Side-chain edits in a minibinder for a bacterial target

The target was the bacterial Activator of Hsp90 ATPase homologue 1/2-like C-terminal domain-containing protein.

Target sequence, possibly a single domain of the protein: MSPVPDRIEKKVLLRAPLAKVWLAVSDARQFGTWFGVEFDGPFVAGARMKGRIVPTKVDPEVAASQEPYTGKPFDFMIDRIEPQRLFSFRWHPFAVDPNVDYSSEVPTLVTFELEEVEGGTHLTITESGFDKIPLERRAKAFTMNEGGWSAQAKLIEKYVTHGA

Starting minibinder sequence: DELEELYELVDELLDEAFEALDEDSPYAISALIMAMLGWREAYLEIYPGASDAEVREIFDRRRRAAERRRRRR

In silico complex, binder last:
Amino acid sequence: MSPVPDRIEKKVLLRAPLAKVWLAVSDARQFGTWFGVEFDGPFVAGARMKGRIVPTKVDPEVAASQEPYTGKPFDFMIDRIEPQRLFSFRWHPFAVDPNVDYSSEVPTLVTFELEEVEGGTHLTITESGFDKIPLERRAKAFTMNEGGWSAQAKLIEKYVTHGA
Amino acid sequence: DELEELYELVDELLDEAFEALDEDSPYAISALIMAMLGWREAYLEIYPGASDAEVREIFDRRRRAAERRRRRR
């Protein structure tokens, strides 16, 4: 098993205009369309955003796997919103033990950064702060989210290039 | 090799996420979302020709097995 890095990074060239990609990650309804959540309202910097699972609209096989969990609650804490450049939020990866109060842990930071380039938009997704997760959960959290973000990047691409 | 070791780890973690799902665990949903996707990525890295039906059947079988273990606890 490889050592656990402190940070996940996924870079993707999206063949879509900057403004379109920006809305896909920063608008709560659009984010929820590919991610598979219906949020209670618009994203507000510093707010805890709550919602519920509603299967993704951009991939029927992913949607099928999400269907049994429709209606289950979801939330994350919005960090920063810098128009057409950066959207970030915080959560607790692989928080699966009912006997642990995860709210007392330092959450990881997920960041979507956008750069307009020739041919489209570079999206960089990072998640950082795994070094603050207790050691017994750290490798699990990193491994699960690394694969998860690879898949999510593909859903975002599908959303912005083919429409939902 | 390392790809197969990754799959075995991701596979175990998916089972753990499935077993954590109950009405009293408000944090488990984010784990499940990412675990399901991560599992699919790892499986398809090993078996890139797998059909959608094949992947769904394997996934559903794992989910049901984990639900049965959870109910017995």
């Amino acid at each position: 098993m490889s050592p656990v890095p402190d940070r996940i990074e996924k870079k993707v060239l999206l063949r879509a205009p900057l403004a379109k990609v920006w809305l896909a990650v920063s608008d709560a309804r659009q984010f929820g369309t590919w991610f598979g959540v219906e949020f209670d309202g618009p994203f507000v910097a510093g707010a805890r955003m709550k919602g519920r699972i509603v299967p993704t609209k951009v991939d029927p096989e992913v949607a099928a796997s999400q269907e049994p969990y429709t209606g289950k609650p979801f939330d994350f804490m919005i960090d920063r919103i810098e128009p057409q450049r950066l959207f970030s939020f915080r959560w607790h990866p692989f928080a699966v033990d009912p006997n642990v109060d995860y709210s007392s842990e330092v959450p990881t930071l997920v960041t979507f950064e956008l750069e307009e380039v020739e041919g489209g938009t570079h999206l960089t997704i990072t998640e950082s702060g795994f070094d603050k997760i207790p050691l017994e959960r750290r490798a699990k959290a990193f491994t699960m989210n690394e694969g998860g973000w690879s898949a999510q990047a593909k859903l975002i691409e599908k959303y912005v290039t083919h429409g939902a | 090799d390392e790809l197969e070791e990754l799959y075995e780890l991701v596979d175990e973690l998916l089972d753990e996420a499935f077993e954590a799902l109950d009405e009293d665990s408000p944090y488990a949903i984010s784990a499940l979302i990412m675990a399901m996707l991560g599992w699919r990525e790892a499986y398809l890295e090993i078996y890139p020709g797998a059909s959608d039906a094949e992947v769904r059947e394997i996934f559903d079988r794992r989910r049901r097995a984990a639900e049965r273990r959870r109910r017995r606890r």

Every structure and outcome here reflects a computer prediction of the interface, and none was measured in a laboratory.

Round 1 made the edits V10→A and F59→Q in the starting design, which served as the parent, and the variant ranked about the same. In the binder's first helix, V10 had rested against target M144, whereas alanine kept no stable contact. In its third helix, F59 had lain against target S65, which glutamine only grazed. Binder A35 moved into contact with M144, perhaps offsetting the loss. Neither edit was kept.

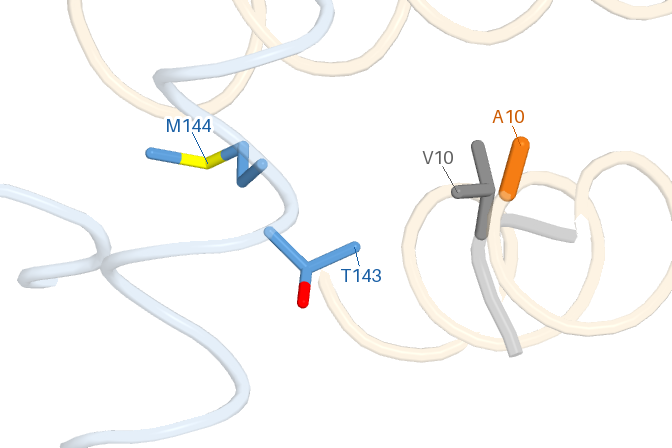
V10→A, with the old side chain in gray, the new one in orange, and target T143 and M144 in blue. The close-ups each come from a single predicted structure, whose polar contacts are dashed; a bond that most other predictions lack is treated as absent in the text.

Round 2 tried L32→V, which left the ranking essentially unchanged. This position in the binder's second helix faced target Y69, and valine touched the tyrosine just as leucine had. A shorter nonpolar side chain evidently could still reach it but offered no advantage, so the parent stayed as it was.

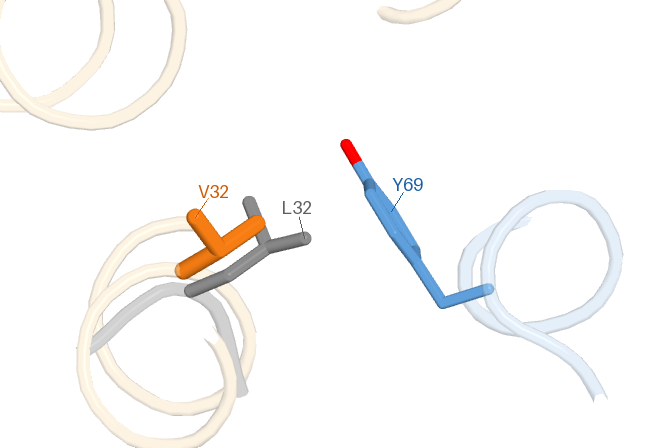
L32→V beside target Y69.

Round 3 combined I29→Q and A31→V, and the pair ranked lower than the parent. Both sat in the second helix. Glutamine retained the isoleucine's contacts with target I53 and K72 and added P73, while valine reached beyond target F94 to A95 and V96. Elsewhere, binder L21 lost target Y69. Touching more residues was therefore no guarantee of a better fit. A polar amide beside I53 or a branched side chain crowding F94 could have been responsible, and both edits were dropped.

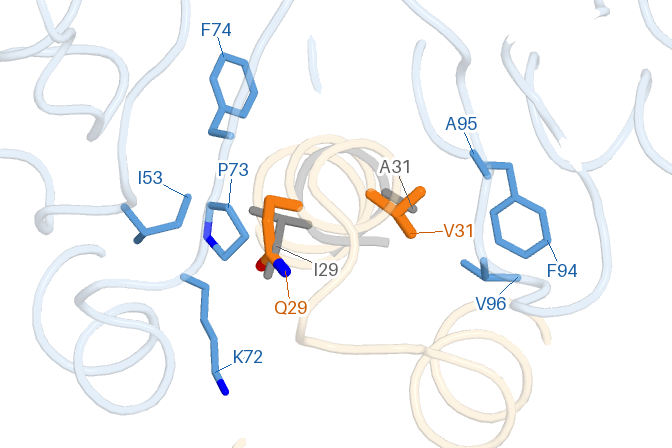
I29→Q and A31→V among target I53, K72, P73, F74, F94, A95 and V96.

In round 4, L32→M was predicted to bind better. Methionine met the same target residue, Y69, as leucine and valine had. Its side chain is unbranched and flexible, and its sulfur interacts favorably with aromatic rings, so it may have settled more comfortably against the tyrosine. The contacts alone did not explain the gain, since binder I33 actually lost target I53 and binder R63 lost Y69. The design carrying M32 became the parent.

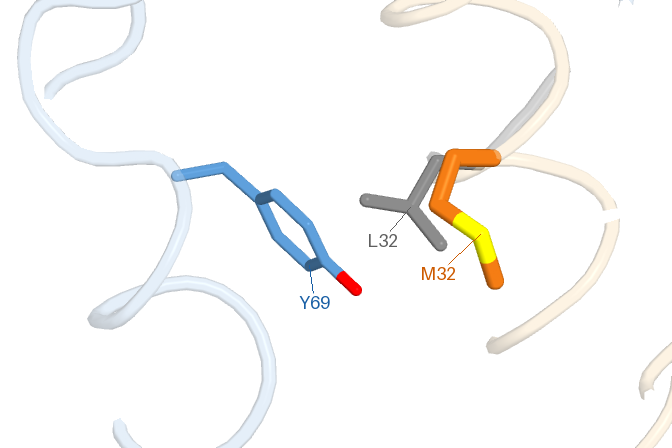
L32→M beside target Y69.

Round 5 introduced G38→L and D52→K, and the variant ranked far worse. G38, in the second helix, had only skimmed target M144, G147 and G148; leucine pressed against M144 and G147, and binder V10 lost M144. Glycines let helices approach each other closely, so a large side chain here may have acted as a wedge. In the third helix, lysine stayed in contact with target E61 and removed a pairing of negative charges, which would ordinarily help. That made leucine the likelier cause, although it was not tested alone. The parent was retained.

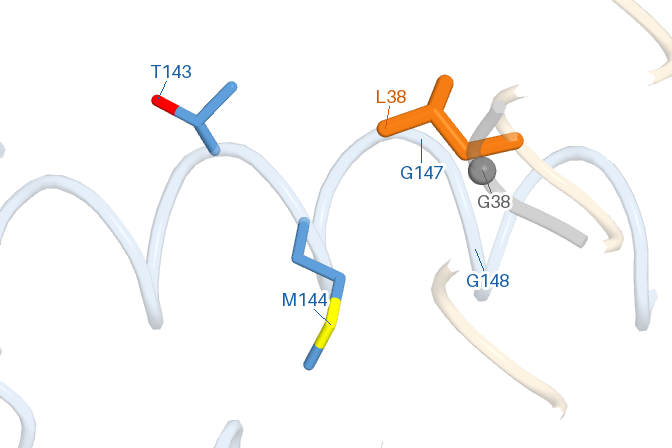
G38→L opposite target T143, M144, G147 and G148.

Round 6 paired S30→M with A35→K, and predicted binding was much worse. In the second helix, the small S30 had fitted against target F74 and W91, and methionine extended further, to target F35. A35 had lightly brushed target M144, whereas lysine lay against both M144 and F94. Meanwhile, binder L13 and E16 lost F94, and binder L9 lost target T143. One reading is that the added bulk displaced the first helix, with a further cost for placing a charge on a nonpolar patch. Neither edit was carried forward.

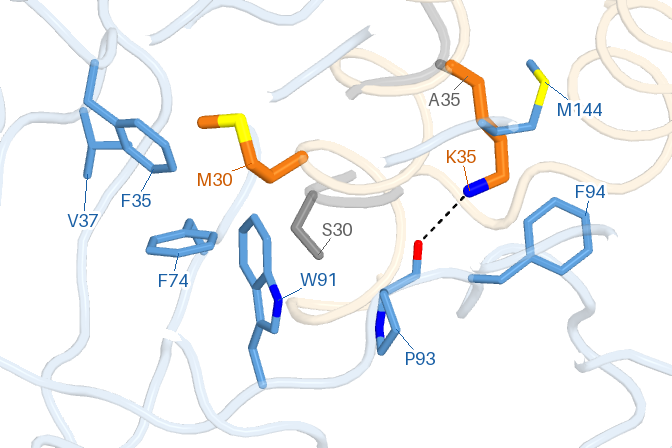
S30→M and A35→K with target F35, F74, W91, F94 and M144.

The single edit of round 7, I29→A, ranked lower. Isoleucine had spanned target I53 and K72, but alanine reached only I53. The long hydrocarbon stem of a lysine can serve as a nonpolar surface, and the shorter side chain probably left it less covered. New contacts from binder Y27 to target S103 and from binder I33 to target F35 did not make up the difference, and I29 remained.

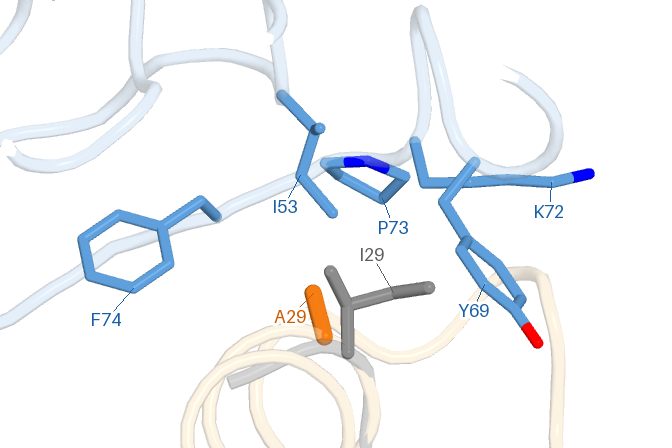
I29→A near target I53, Y69, K72, P73 and F74.

Round 8 made M34→F and D52→R, which together ranked far below the parent. M34 had reached from the second helix in among target W91, N145, G148 and W149, and D52 had touched target E61. The variant could not be placed reliably on the target, so its contacts were unknown. A rigid ring may have been unable to follow a space that suited flexible methionine, though a contribution from arginine could not be excluded. Both edits were discarded.

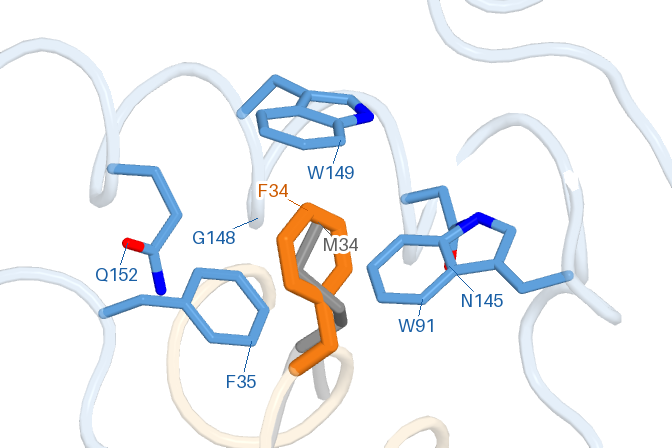
M34→F among target F35, W91, N145, G148, W149 and Q152.

With D22→I and D24→W, the design in round 9 was predicted to bind far worse. Both aspartates lay in the loop between the binder's first and second helices, where D22 touched target P98 and D24 just reached target P73. No dependable binding arrangement emerged for the variant. Aspartate often supports turns and the starts of helices, so large nonpolar replacements may have disturbed the loop itself. The parent's loop was kept.

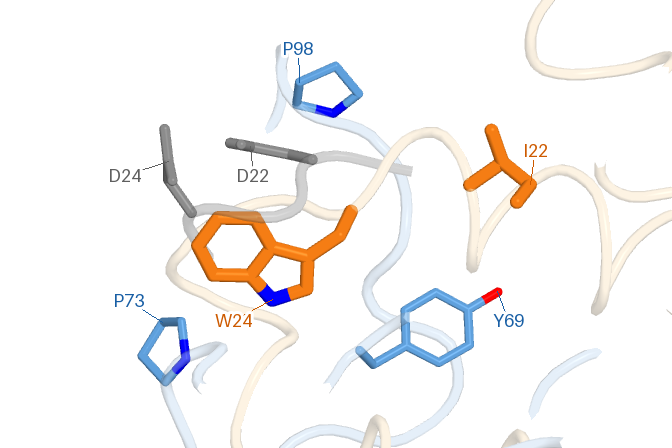
D22→I and D24→W, with the variant laid onto the parent's pose, near target Y69, P73 and P98.

Round 10 tested A17→R and P26→E, and the ranking fell sharply. A17, in the first helix, had made glancing contact with target F94 and V96. P26, early in the second helix, had nestled against target P73, F74 and D75. The modelled complex was too uncertain to reveal new contacts. Arginine would bring bulk and charge to a nonpolar patch, while glutamate would replace a compact ring with a negative charge near D75. Either could have done harm, and neither was kept.

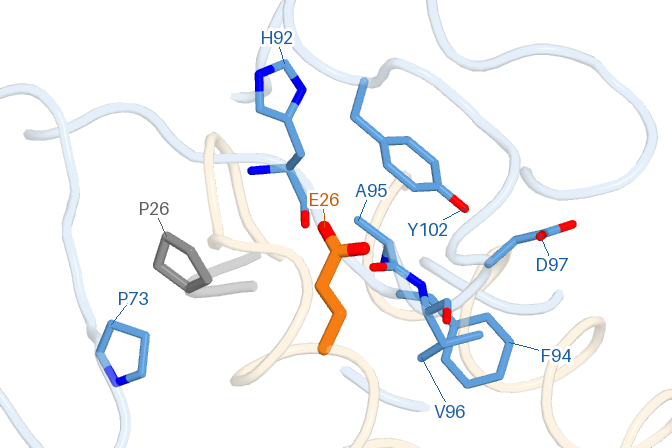
P26→E, with the variant laid onto the parent's pose, shown with target P73, H92, F94, V96 and Y102.

In round 11, L14→A alone ranked far worse. The contacts did not account for this: leucine and alanine both made only marginal contact with target M144, and binder I33 and R63 even regained target I53 and Y69, respectively. L14 may instead have helped hold the first helix against the rest of the binder, supporting the interface from behind. It stayed in the parent.

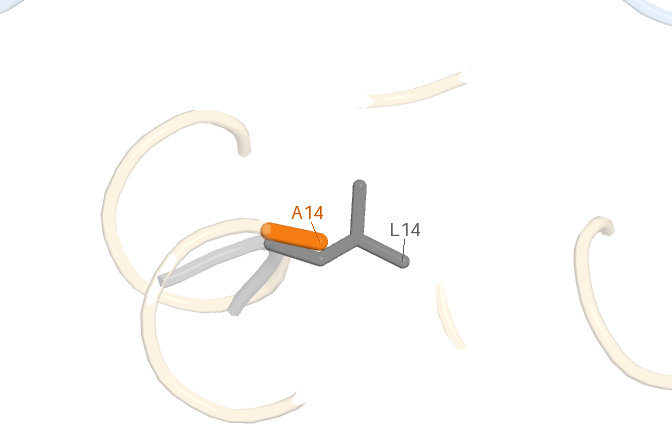
L14→A, with no target residue close enough to be drawn.

Round 12 made the edit E23→S, which was predicted to bind worse. From the binder's loop, E23 had lain along target K72 and formed a salt bridge with it. With serine, the link to K72 became a hydrogen bond involving the backbone. That bond apparently could not replace the charge attraction and side-chain contact of glutamate, so E23 was retained.

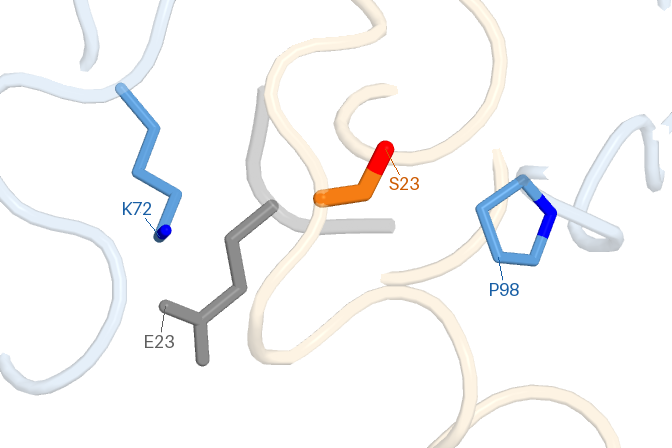
E23→S near target K72 and P98.

Round 13 brought together A31→G and G38→L, and the variant ranked much lower. A31 had touched target F94, and G38 had sat lightly against target M144, G147 and G148. The prediction gave the edited binder no trustworthy position. Glycine at 31 would remove a contacting methyl group and could loosen the helix. Leucine at 38 had now appeared in two large declines with different partners, which strengthened the suspicion of crowding without proving it. The parent was unchanged.

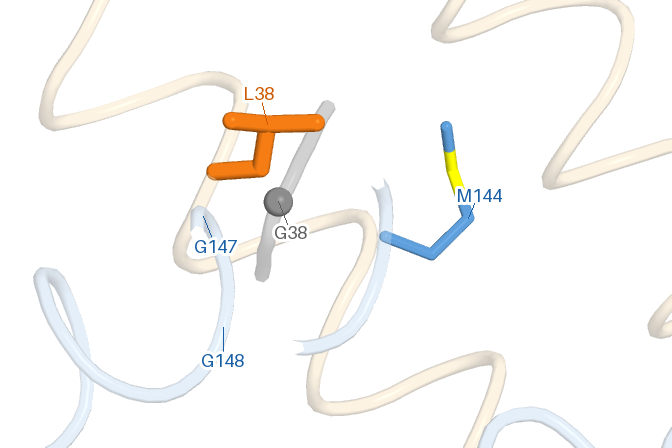
G38→L facing target M144, G147 and G148.

Round 14 tried V10→A by itself, and it ranked worse than the parent. As in round 1, the contact with target M144 disappeared, but this time no new contact arose elsewhere. The earlier variant, which had held level, also carried F59→Q and lacked M32. The worth of this nonpolar contact thus seemed to depend on the rest of the binder, and V10 was kept.

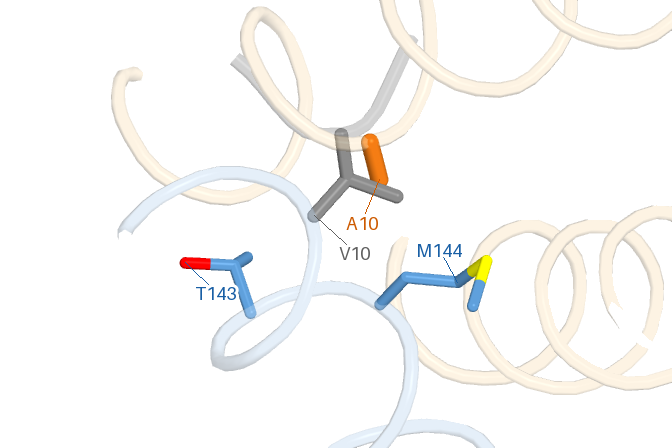
V10→A near target T143 and M144.

In round 15, M36→N and R56→L ranked about level with the parent. M36, in the second helix, had rested on target S65 and Q66, whereas asparagine formed a hydrogen bond to S65. In the third helix, leucine gave up the salt bridge from R56 to target E61 and lay against target A64 and S65. Binder I33 also recovered target I53. This fairly polar stretch of the target may accept either kind of contact, or the edits may have cancelled out. Neither was adopted.

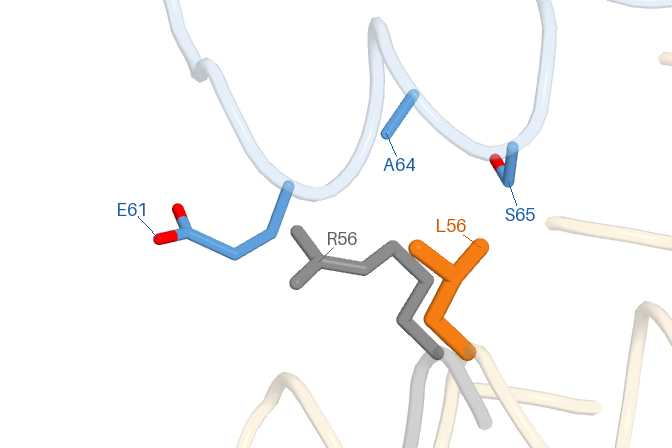
R56→L beside target E61, A64 and S65.

Round 16 edited the loop with L21→G and D24→N, and the result was predicted to bind much worse. Glycine lost the leucine's contact with target Y69, while asparagine, like aspartate, only brushed target P73. Contacts along the first helix also shifted: binder V10 lost target M144 and binder L13 lost target K140 and T143, as binder L9 picked up K140 and M144. Replacing a nonpolar anchor with flexible glycine plausibly let the helix slip, although the lost charge at 24 may also have mattered. Both edits were set aside.

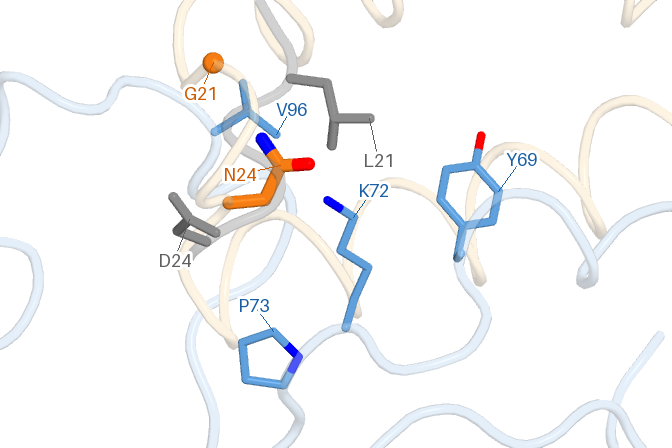
L21→G and D24→N with target Y69, K72, P73 and V96.

Round 17 combined A20→G and S30→A, and the variant ranked higher. At the end of the first helix, A20 had touched target V96, whereas glycine only skirted V96 and P98. Alanine at 30 kept the serine's contacts with target F74 and W91. Nearby, binder Y27 gained target S103 and binder A31 gained target A95. Alanine favors helices and brings no hydroxyl to these aromatic neighbors, and glycine may have allowed a closer approach, but neither edit could be credited separately. Both joined M32 in the new parent.

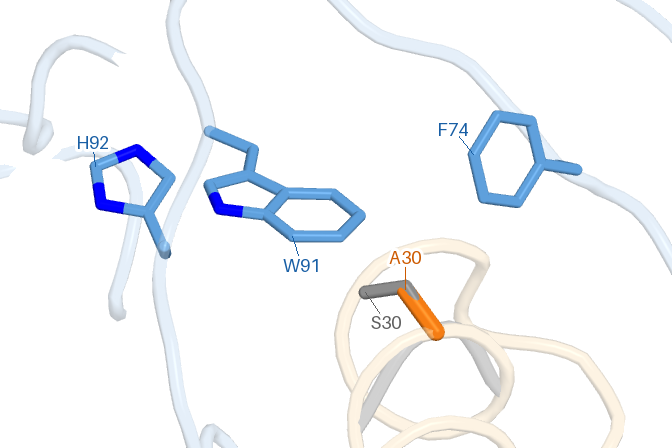
S30→A beside target F74, W91 and H92.

Round 18 tested L9→M, which made no appreciable difference to the ranking. In this parent, L9 of the first helix had no persistent contact with the target, and methionine reached target T143. The added contact was perhaps too peripheral to matter, and the edit was not kept.

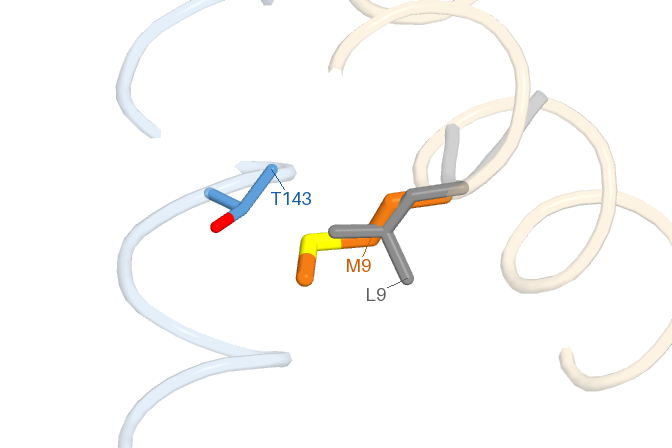
L9→M near target T143.

The best design overall was that of round 17, carrying A20→G, S30→A and L32→M. It ranked better than the starting design, and its interface was predicted with confidence.

Final minibinder sequence: DELEELYELVDELLDEAFEGLDEDSPYAIAAMIMAMLGWREAYLEIYPGASDAEVREIFDRRRRAAERRRRRR

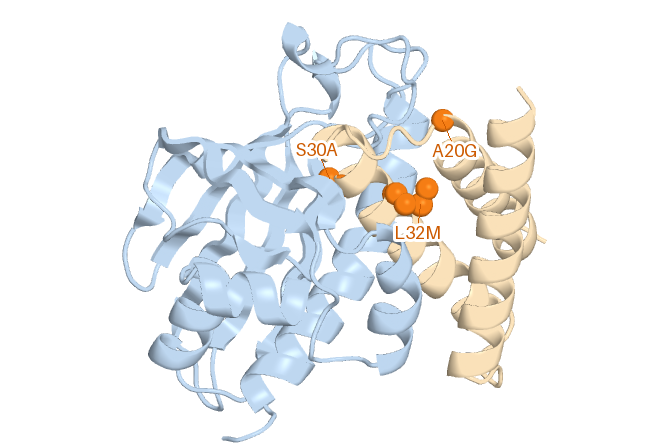
The whole final complex, with the target in pale blue, the binder in pale orange, and the side chains that differ from the start as orange spheres.

Taken together, the predictions favored a binder whose second helix matched the target closely in side-chain size. They preferred methionine at 32 against target Y69 and a sizeable nonpolar residue at 29 against target I53 and K72. The best design also kept P26 against target P73, F74 and D75, and flexible M34 beside target W91 and W149. Its small residues were A30 against target F74 and W91, A31 against target F94 and A95, and G38 opposite target G147 and G148. Binder Y27, L37 and E41, the last forming a salt bridge with target K154, also belonged to this surface but were never edited.

Around that helix, the predictions favored keeping nonpolar V10 against target M144, leucine at 14 and 21, and acidic E23 beside target K72. Unedited L13 and E16 covered target F94 and K140, while edits at 36, 56 and 59, near target S65, were tolerated in the pairs tried. The changes to avoid were trimming L14 or I29 to alanine and giving up the E23 salt bridge. On the weaker evidence of paired edits, the predictions also disfavored bulk at 30, 31 or 38, an aromatic ring at 34, new charges at 17, 26 or 35, glycine at 21 or 31, and large nonpolar residues in place of the loop's aspartates.